Fitting a helical minibinder to a phosphohistidine phosphatase

The binding site on this phosphohistidine phosphatase from Chitinophagaceae is built largely from loops and lined with arginines, lysines and histidines, with asparagines and acidic residues nearby. Such groups are well solvated, so a binder must make up for the water it displaces while fitting an irregular surface.

The target sequence is: MKQLIIVRHAKTNIDAPTDFERTLTEKGHNEADEMAQKLLHENIKLDAIISSNAVRALSTAKHFLKAYQHNGMLLNQSIIEAPELYNADVSTFFEVVEGLDDSIQSIALFSHNNGISEFAYKCSNYRNDIVPLPTCGMVGIQVNTESWQQFGTATKQFLFFYAPQKN

The starting design, an 86-residue minibinder, is: QAFSFLAAKPFQEAFDKFIDYIKEKGGASEEELAELEDPGLTPEEKLILAREYVRSHKGQPGYKEAYNHLDILDELVEDEREEEEQ

Predicted complex (target, then binder):
Amino acid sequence: MKQLIIVRHAKTNIDAPTDFERTLTEKGHNEADEMAQKLLHENIKLDAIISSNAVRALSTAKHFLKAYQHNGMLLNQSIIEAPELYNADVSTFFEVVEGLDDSIQSIALFSHNNGISEFAYKCSNYRNDIVPLPTCGMVGIQVNTESWQQFGTATKQFLFFYAPQKN
Amino acid sequence: QAFSFLAAKPFQEAFDKFIDYIKEKGGASEEELAELEDPGLTPEEKLILAREYVRSHKGQPGYKEAYNHLDILDELVEDEREEEEQ
């Protein structure tokens, strides 16, 4: 039984030299920290963290990395950078997940709308009430397979949807 | 610097960049542009139409770069909603 955690990057600054270099706001850093703690409280260990290499996605993923390392709940001690997840469409998300080593049982994946929302929609059996994902929106999926290569056809079960509170 | 950024419309600026981008790439029909540029559209309606445009142009040159625009537009719609609630 495999688990996939799908996370959109946290809140960003609008102004930057390029889109790739947009950074998180202070609110975005707080969102990412809050969501990392929420995931820890689900008692899900992570074997790996994969992220788009855009600054905003990596920065979001680093909050999860640090929280998980501090709690001894992470197997792979570095973020796996996946440049193809920057501006990915839904087919790219399936290709990345289907290429994962089968020793990985649980993974968190960080990327961007709109592709990540389309991916979450399909993986949650077409739930309309969680998409489009807000910044740092997080979806948990249980995948009934022993091989990631079968991810596209495997039965999937929606576990949870969390998003930062809007106060 | 007392001027509030609430008086500026960052969404419209980002949406105009999206429109300029798709005009530059030259894949949009006159009907598609007329729909996207309808002055009666709300930001949420503009975002919905921008998503539909990008989706319908899947596989064409510049398709993946157009996602940059959708990601920031979506974030800016939420900013405007929060400003209205406060």

All structures and effects on binding described here come from computation, and none is an experimental result. Each variant is compared with its parent, the best design so far, and its replacements are carried forward only if it does better.

The first variant, E75K, reverses a charge on the binder's fourth helix, which supplies most of the starting interface. E75 forms salt bridges with target K11 and R22, hydrogen bonds with K11 and T12, and rests against T135. The replacement is predicted to impair binding severely. No reliable bound arrangement emerges, probably because lysine brings a positive charge to an already cationic patch.

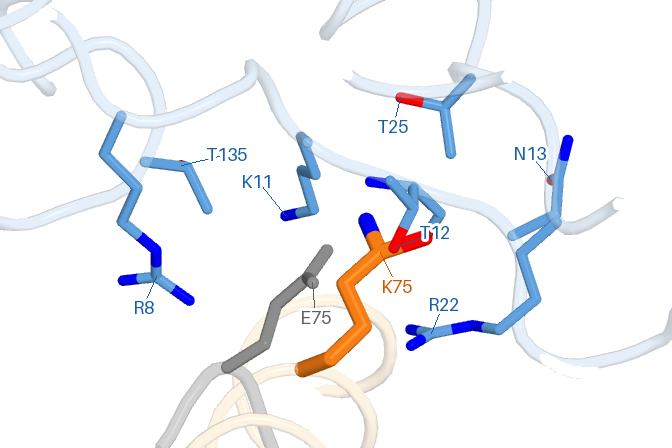
E75K is shown near target K11, T12 and R22, with the old side chain gray, the new one orange and target residues blue. Throughout, dashed lines are the polar contacts of just the one model drawn; some don't hold up in repeat predictions, and the text doesn't count them.

Y63H and K64T lie together early in the same helix. Y63 rests on target D89, while K64 only grazes target N87, D89 and T92. Predicted binding is essentially unchanged. H63 draws back from D89 and T64 settles against N87, apparently an even exchange of minor contacts.

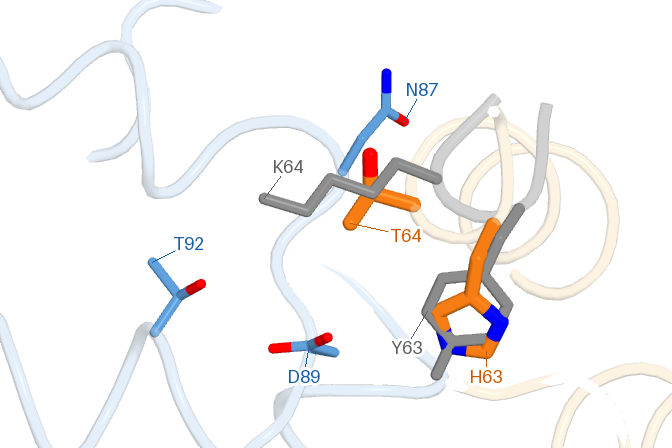
Y63H and K64T are shown with target N87, D89 and T92.

D71M replaces a binder aspartate that pairs with target R8, R22 and R56, hydrogen bonds to H9 and the N113 backbone, and lies against H112. This is predicted to impair binding greatly. The complex cannot be modelled with confidence, suggesting that a long nonpolar chain is ill suited to this polar pocket.

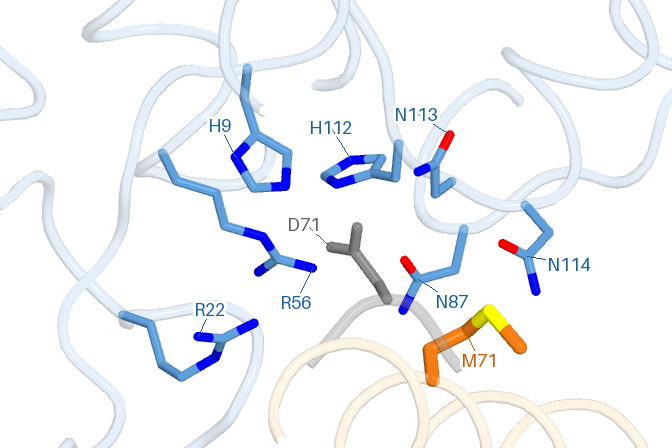
D71M is shown among target H9, R22, R56, H112 and N113.

Y63I exchanges the binder tyrosine lying on target D89 for a branched aliphatic residue. The model finds little difference in binding. I63 makes no lasting contact, while binder E78 and E85 gain salt bridges to target K11 and K166, respectively. The ring appears dispensable.

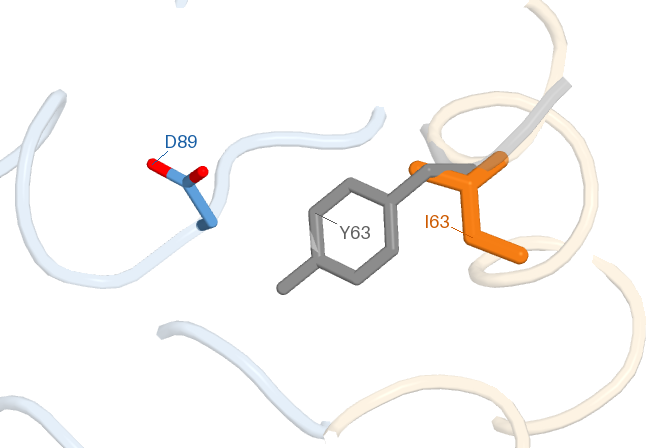
Y63I is shown beside target D89.

N68S and D71T shorten the binder asparagine that touches target D19 and hydrogen bonds to Y86 and N87, and remove the carboxylate among the target arginines. Binding is predicted to stay about level. S68 keeps the D19 and N87 contacts, T71 only brushes the pocket, and the binder shifts, its K64 and Y67 finding hydrogen bonds to the target backbone. The charge at position 71 is thus not indispensable: a small polar residue may permit an adjustment that methionine does not, though N68S may also contribute.

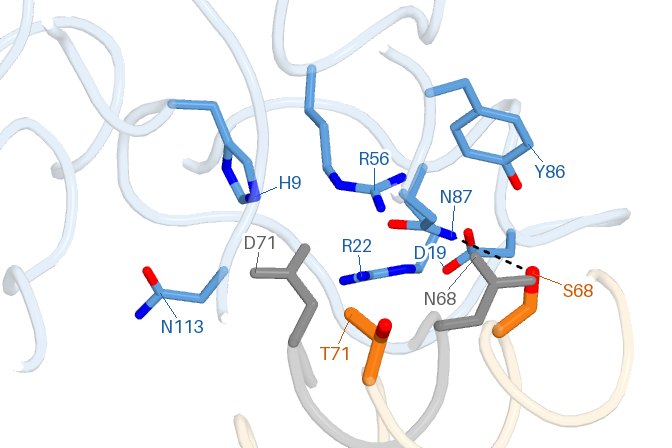
N68S and D71T are shown with target D19, R22, R56, Y86 and N87.

E78K and E82R reverse charges farther along the helix. E78 has no persistent partner, whereas E82 forms salt bridges with target K27 and K166. Together they are predicted to impair binding sharply. The binder's placement becomes uncertain, plausibly through repulsion by the target lysines, but neither replacement can be singled out.

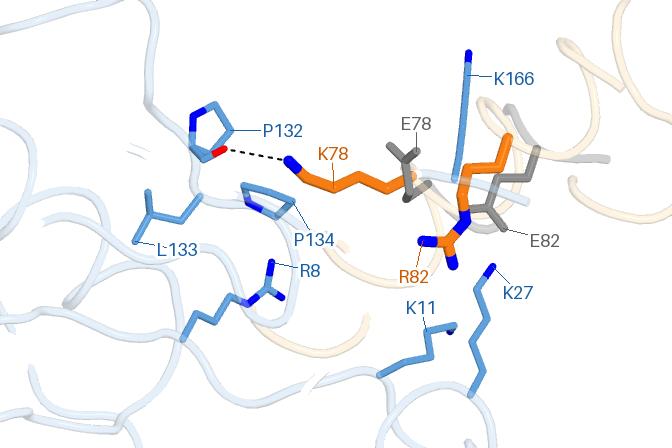
E78K and E82R are shown near target R8, K11, K27 and K166.

E65D shortens a binder glutamate that only skims target N87. The predicted effect on binding is negligible. D65 has no regular target contact, consistent with a peripheral position.

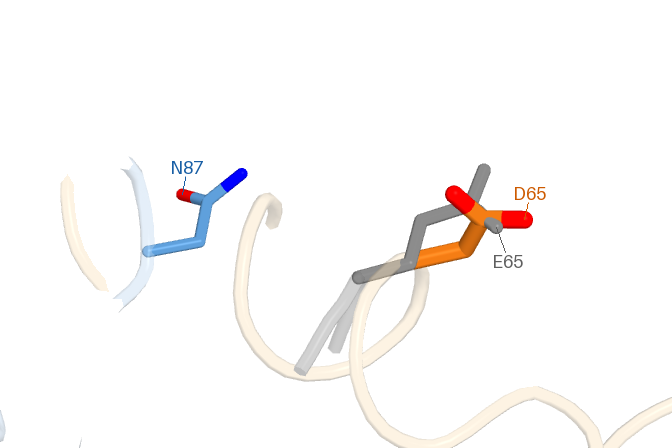
E65D is shown beside target N87.

K64R keeps the charge of the binder lysine that lightly meets target N87, D89 and T92. Computed binding remains much as in the parent. R64 hydrogen bonds to the backbone of target Y86 and N87, but binder N68 leaves target D19 and binder D71 loses its backbone hydrogen bond to target R8. The gains and losses may cancel.

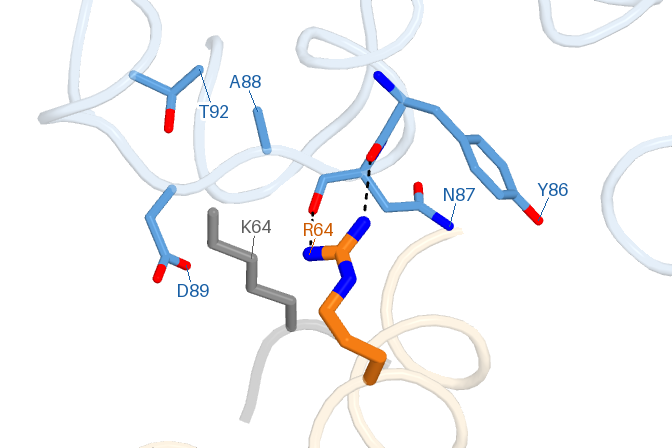
K64R is shown with target Y86, N87, D89 and T92.

E75S and E78F remove the binder glutamate held by target K11, T12 and R22, along with its unengaged neighbour a turn away. The pair is predicted to impair binding markedly. No dependable complex results, and loss of the E75 network is a likely cause, although the phenylalanine may add to it.

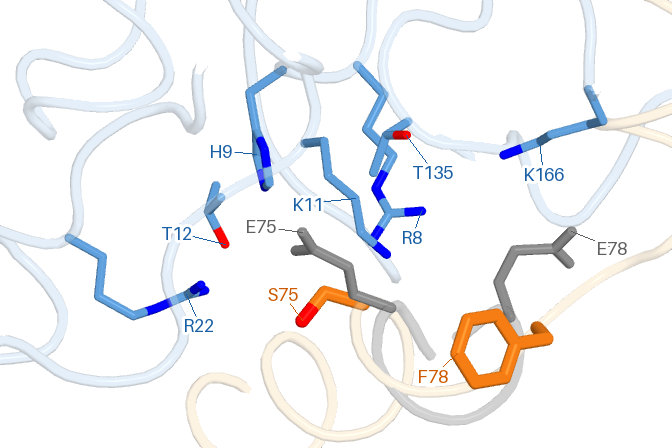
E75S and E78F, laid onto the parent's pose, are shown near target R8, K11, T12, R22 and T135.

D74W puts an indole in place of the fourth-helix aspartate that pairs with target R8 and hydrogen bonds to N113. It is predicted to impair binding. The new contacts cannot be assigned reliably, but tryptophan may be too bulky for this space.

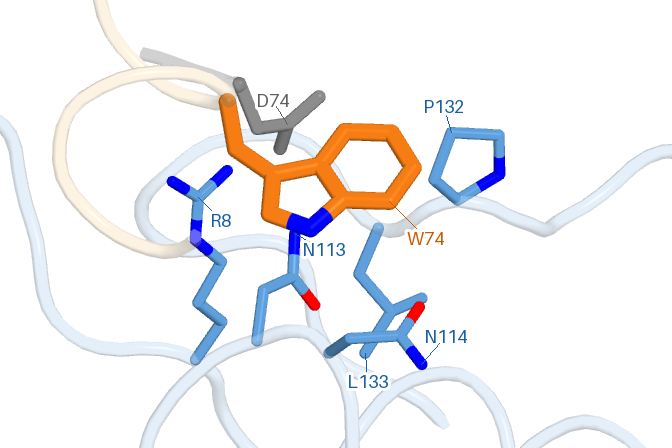
D74W is shown with target R8, N113, N114 and P132.

D74E keeps the carboxylate that meets target R8 and N113 but extends it by a methylene. The longer acid is predicted to impair binding severely, and the bound geometry is left in doubt. Charge alone evidently does not suffice, and reach may matter, although size does not explain why glutamate fares worse than tryptophan.

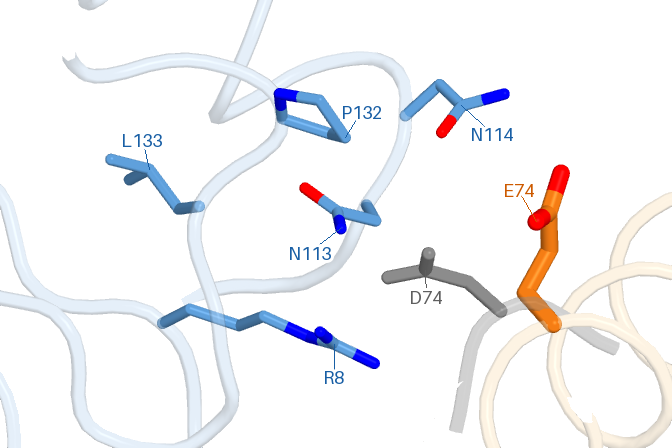
D74E is shown with target R8, N113, N114 and P132.

Y63R and E75L change the binder tyrosine on target D89 and the glutamate bridging target K11 and R22. This combination is predicted to impair binding greatly, leaving no well-defined complex. Since position 63 tolerates other replacements, suspicion falls on leucine, whose side chain offers neither charge nor hydrogen bonds.

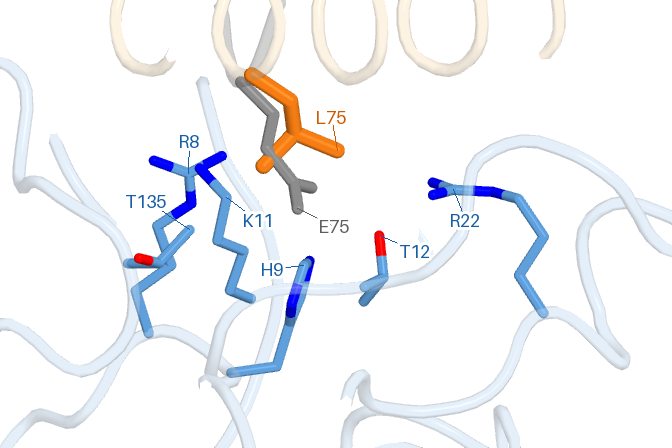
E75L is shown near target K11, T12, R22 and T135.

E35K, at a second-helix position with no steady partner on the target, accompanies Y63I, which again removes the ring from target D89. Predicted binding scarcely moves. Neither new side chain engages the target, which probably explains the indifference.

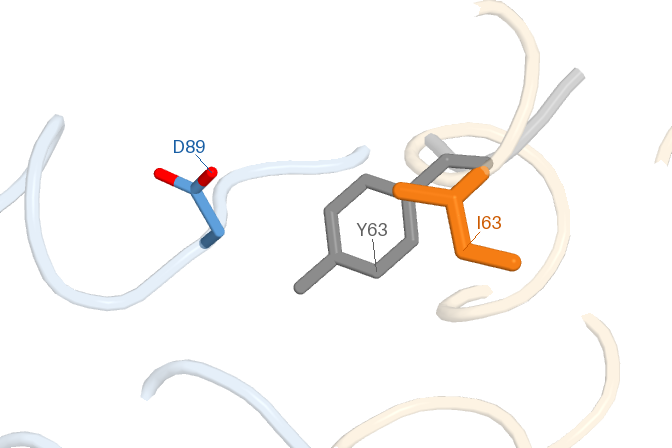
Y63I is shown next to target D89.

R51M and N68E alter different helices. R51, on the third, hydrogen bonds to target N114 and lies against it and P132; N68 touches target D19 and hydrogen bonds to Y86 and N87. The variant is predicted to improve binding and becomes the parent. M51 rests on N114, and E68 keeps the Y86 bond despite sitting near the like charge of D19. Elsewhere, binder Y67 gains a hydrogen bond to target D89 and binder E78 engages target K11 and T135, while binder D71 loses some pocket contacts. The benefit may come from this redistribution, and it cannot be assigned to either replacement alone.

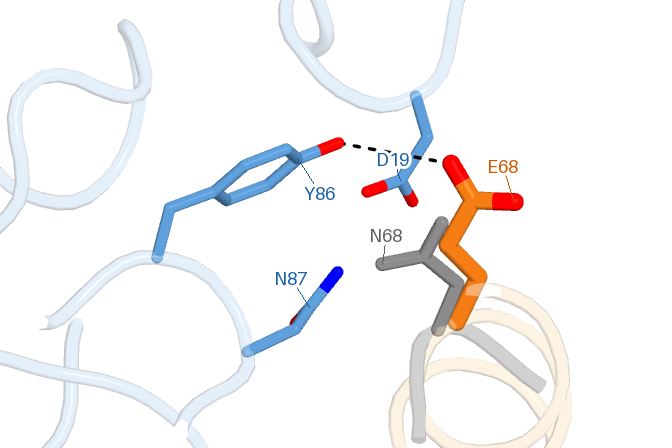
N68E is shown with target D19, Y86 and N87.

In this new parent, E75Y and E78Q neutralize glutamates that both pair with target K11 and contact T135. E75 also holds target T12 and R22, and E78 lies on target P134. The change is predicted to impair binding heavily. No trustworthy arrangement is found, again suggesting that this patch needs acidic partners.

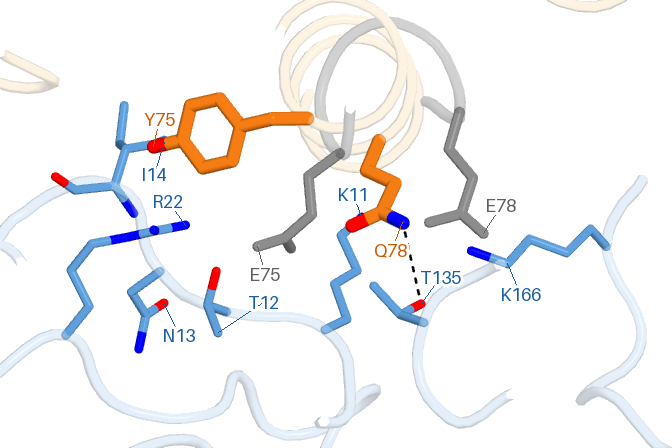
E75Y and E78Q are shown near target K11, T12, R22 and T135.

M51H puts an imidazole where the binder methionine rests on target N114. Histidine is predicted to impair binding. It adds a hydrogen bond to N114, but binder Y67 loses its bond to target D89, and binder D74 and E78 lose salt bridges to target R8 and K11. These losses may outweigh the gains, which include a bridge from E78 to target K166.

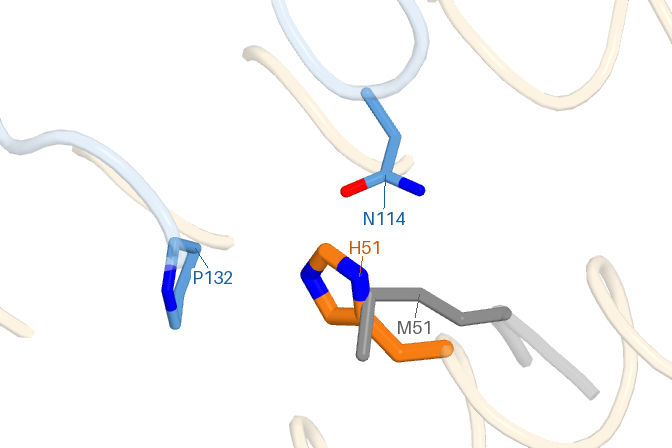
M51H is shown beside target N114 and P132.

D74S substitutes a small hydroxyl side chain for the binder aspartate that meets target R8 and N113. It is predicted to improve binding greatly and joins R51M and N68E in the parent. S74 hydrogen bonds to both partners, binder L70 reaches target N114, and binder D71 regains its backbone bond to R8 and its contact with target H9. Given the results with tryptophan and glutamate, a compact polar residue probably lets the helix seat better.

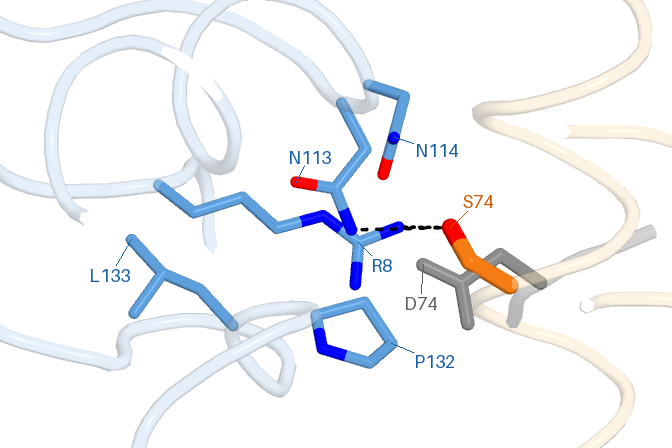
D74S is shown with target R8, N113, N114 and P132.

H69D introduces an acid at a fourth-helix position with no sustained target contact. The replacement is predicted to impair binding severely. D69 also stays clear of the target; binder K58 loses a salt bridge to target E118, and binder Y67 gains a hydrogen bond to the backbone of target G115. These contacts do not explain so large an effect.

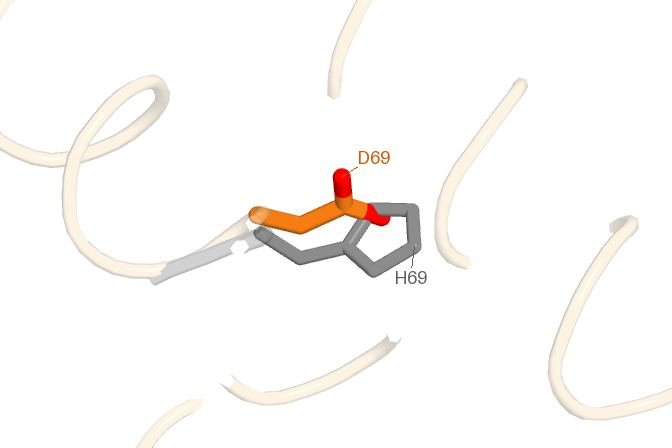
H69D is shown with no target residue close enough to be drawn.

The best design carries R51M, N68E and D74S, and is predicted to bind far better than the starting design, with a confidently modelled interface. Its sequence is: QAFSFLAAKPFQEAFDKFIDYIKEKGGASEEELAELEDPGLTPEEKLILAMEYVRSHKGQPGYKEAYEHLDILSELVEDEREEEEQ

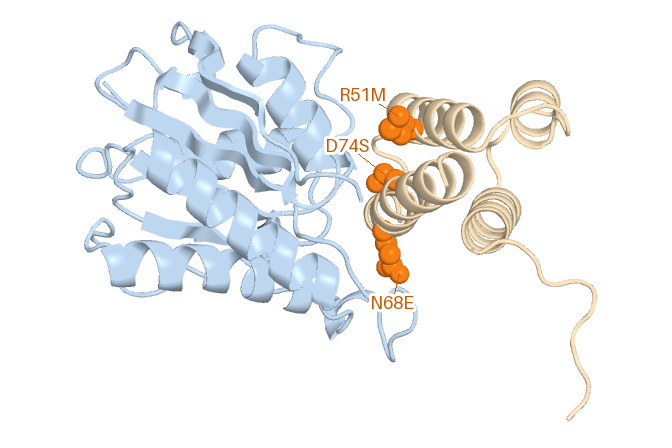
The final complex is shown with the target pale blue, the binder pale orange and the side chains of M51, E68 and S74 as orange spheres.

The predictions favor a helix that presents acids to the target's basic groups. Glutamate at binder position 75, facing target K11, T12 and R22, is the clearest preference, since every variant lacking it fares much worse. In the final model, binder E78, D79 and E82 extend that acidic face to target R8, K11 and K27. Aspartate suits the arginine-rich pocket at binder position 71, although threonine is tolerated alongside N68S, and position 74 does best with a small, neutral hydrogen-bonding serine.

Around this core, the predictions favor binder M51 and E68 as a pair, with binder Y67 lying along target N87 to D89, while positions 35, 63, 64 and 65 accept some variation. They disfavor lysine at 75, paired positive charges at 78 and 82, methionine at 71, long or bulky side chains at 74, histidine in place of methionine at 51, and aspartate at 69, even though that position makes no steady contact with the target.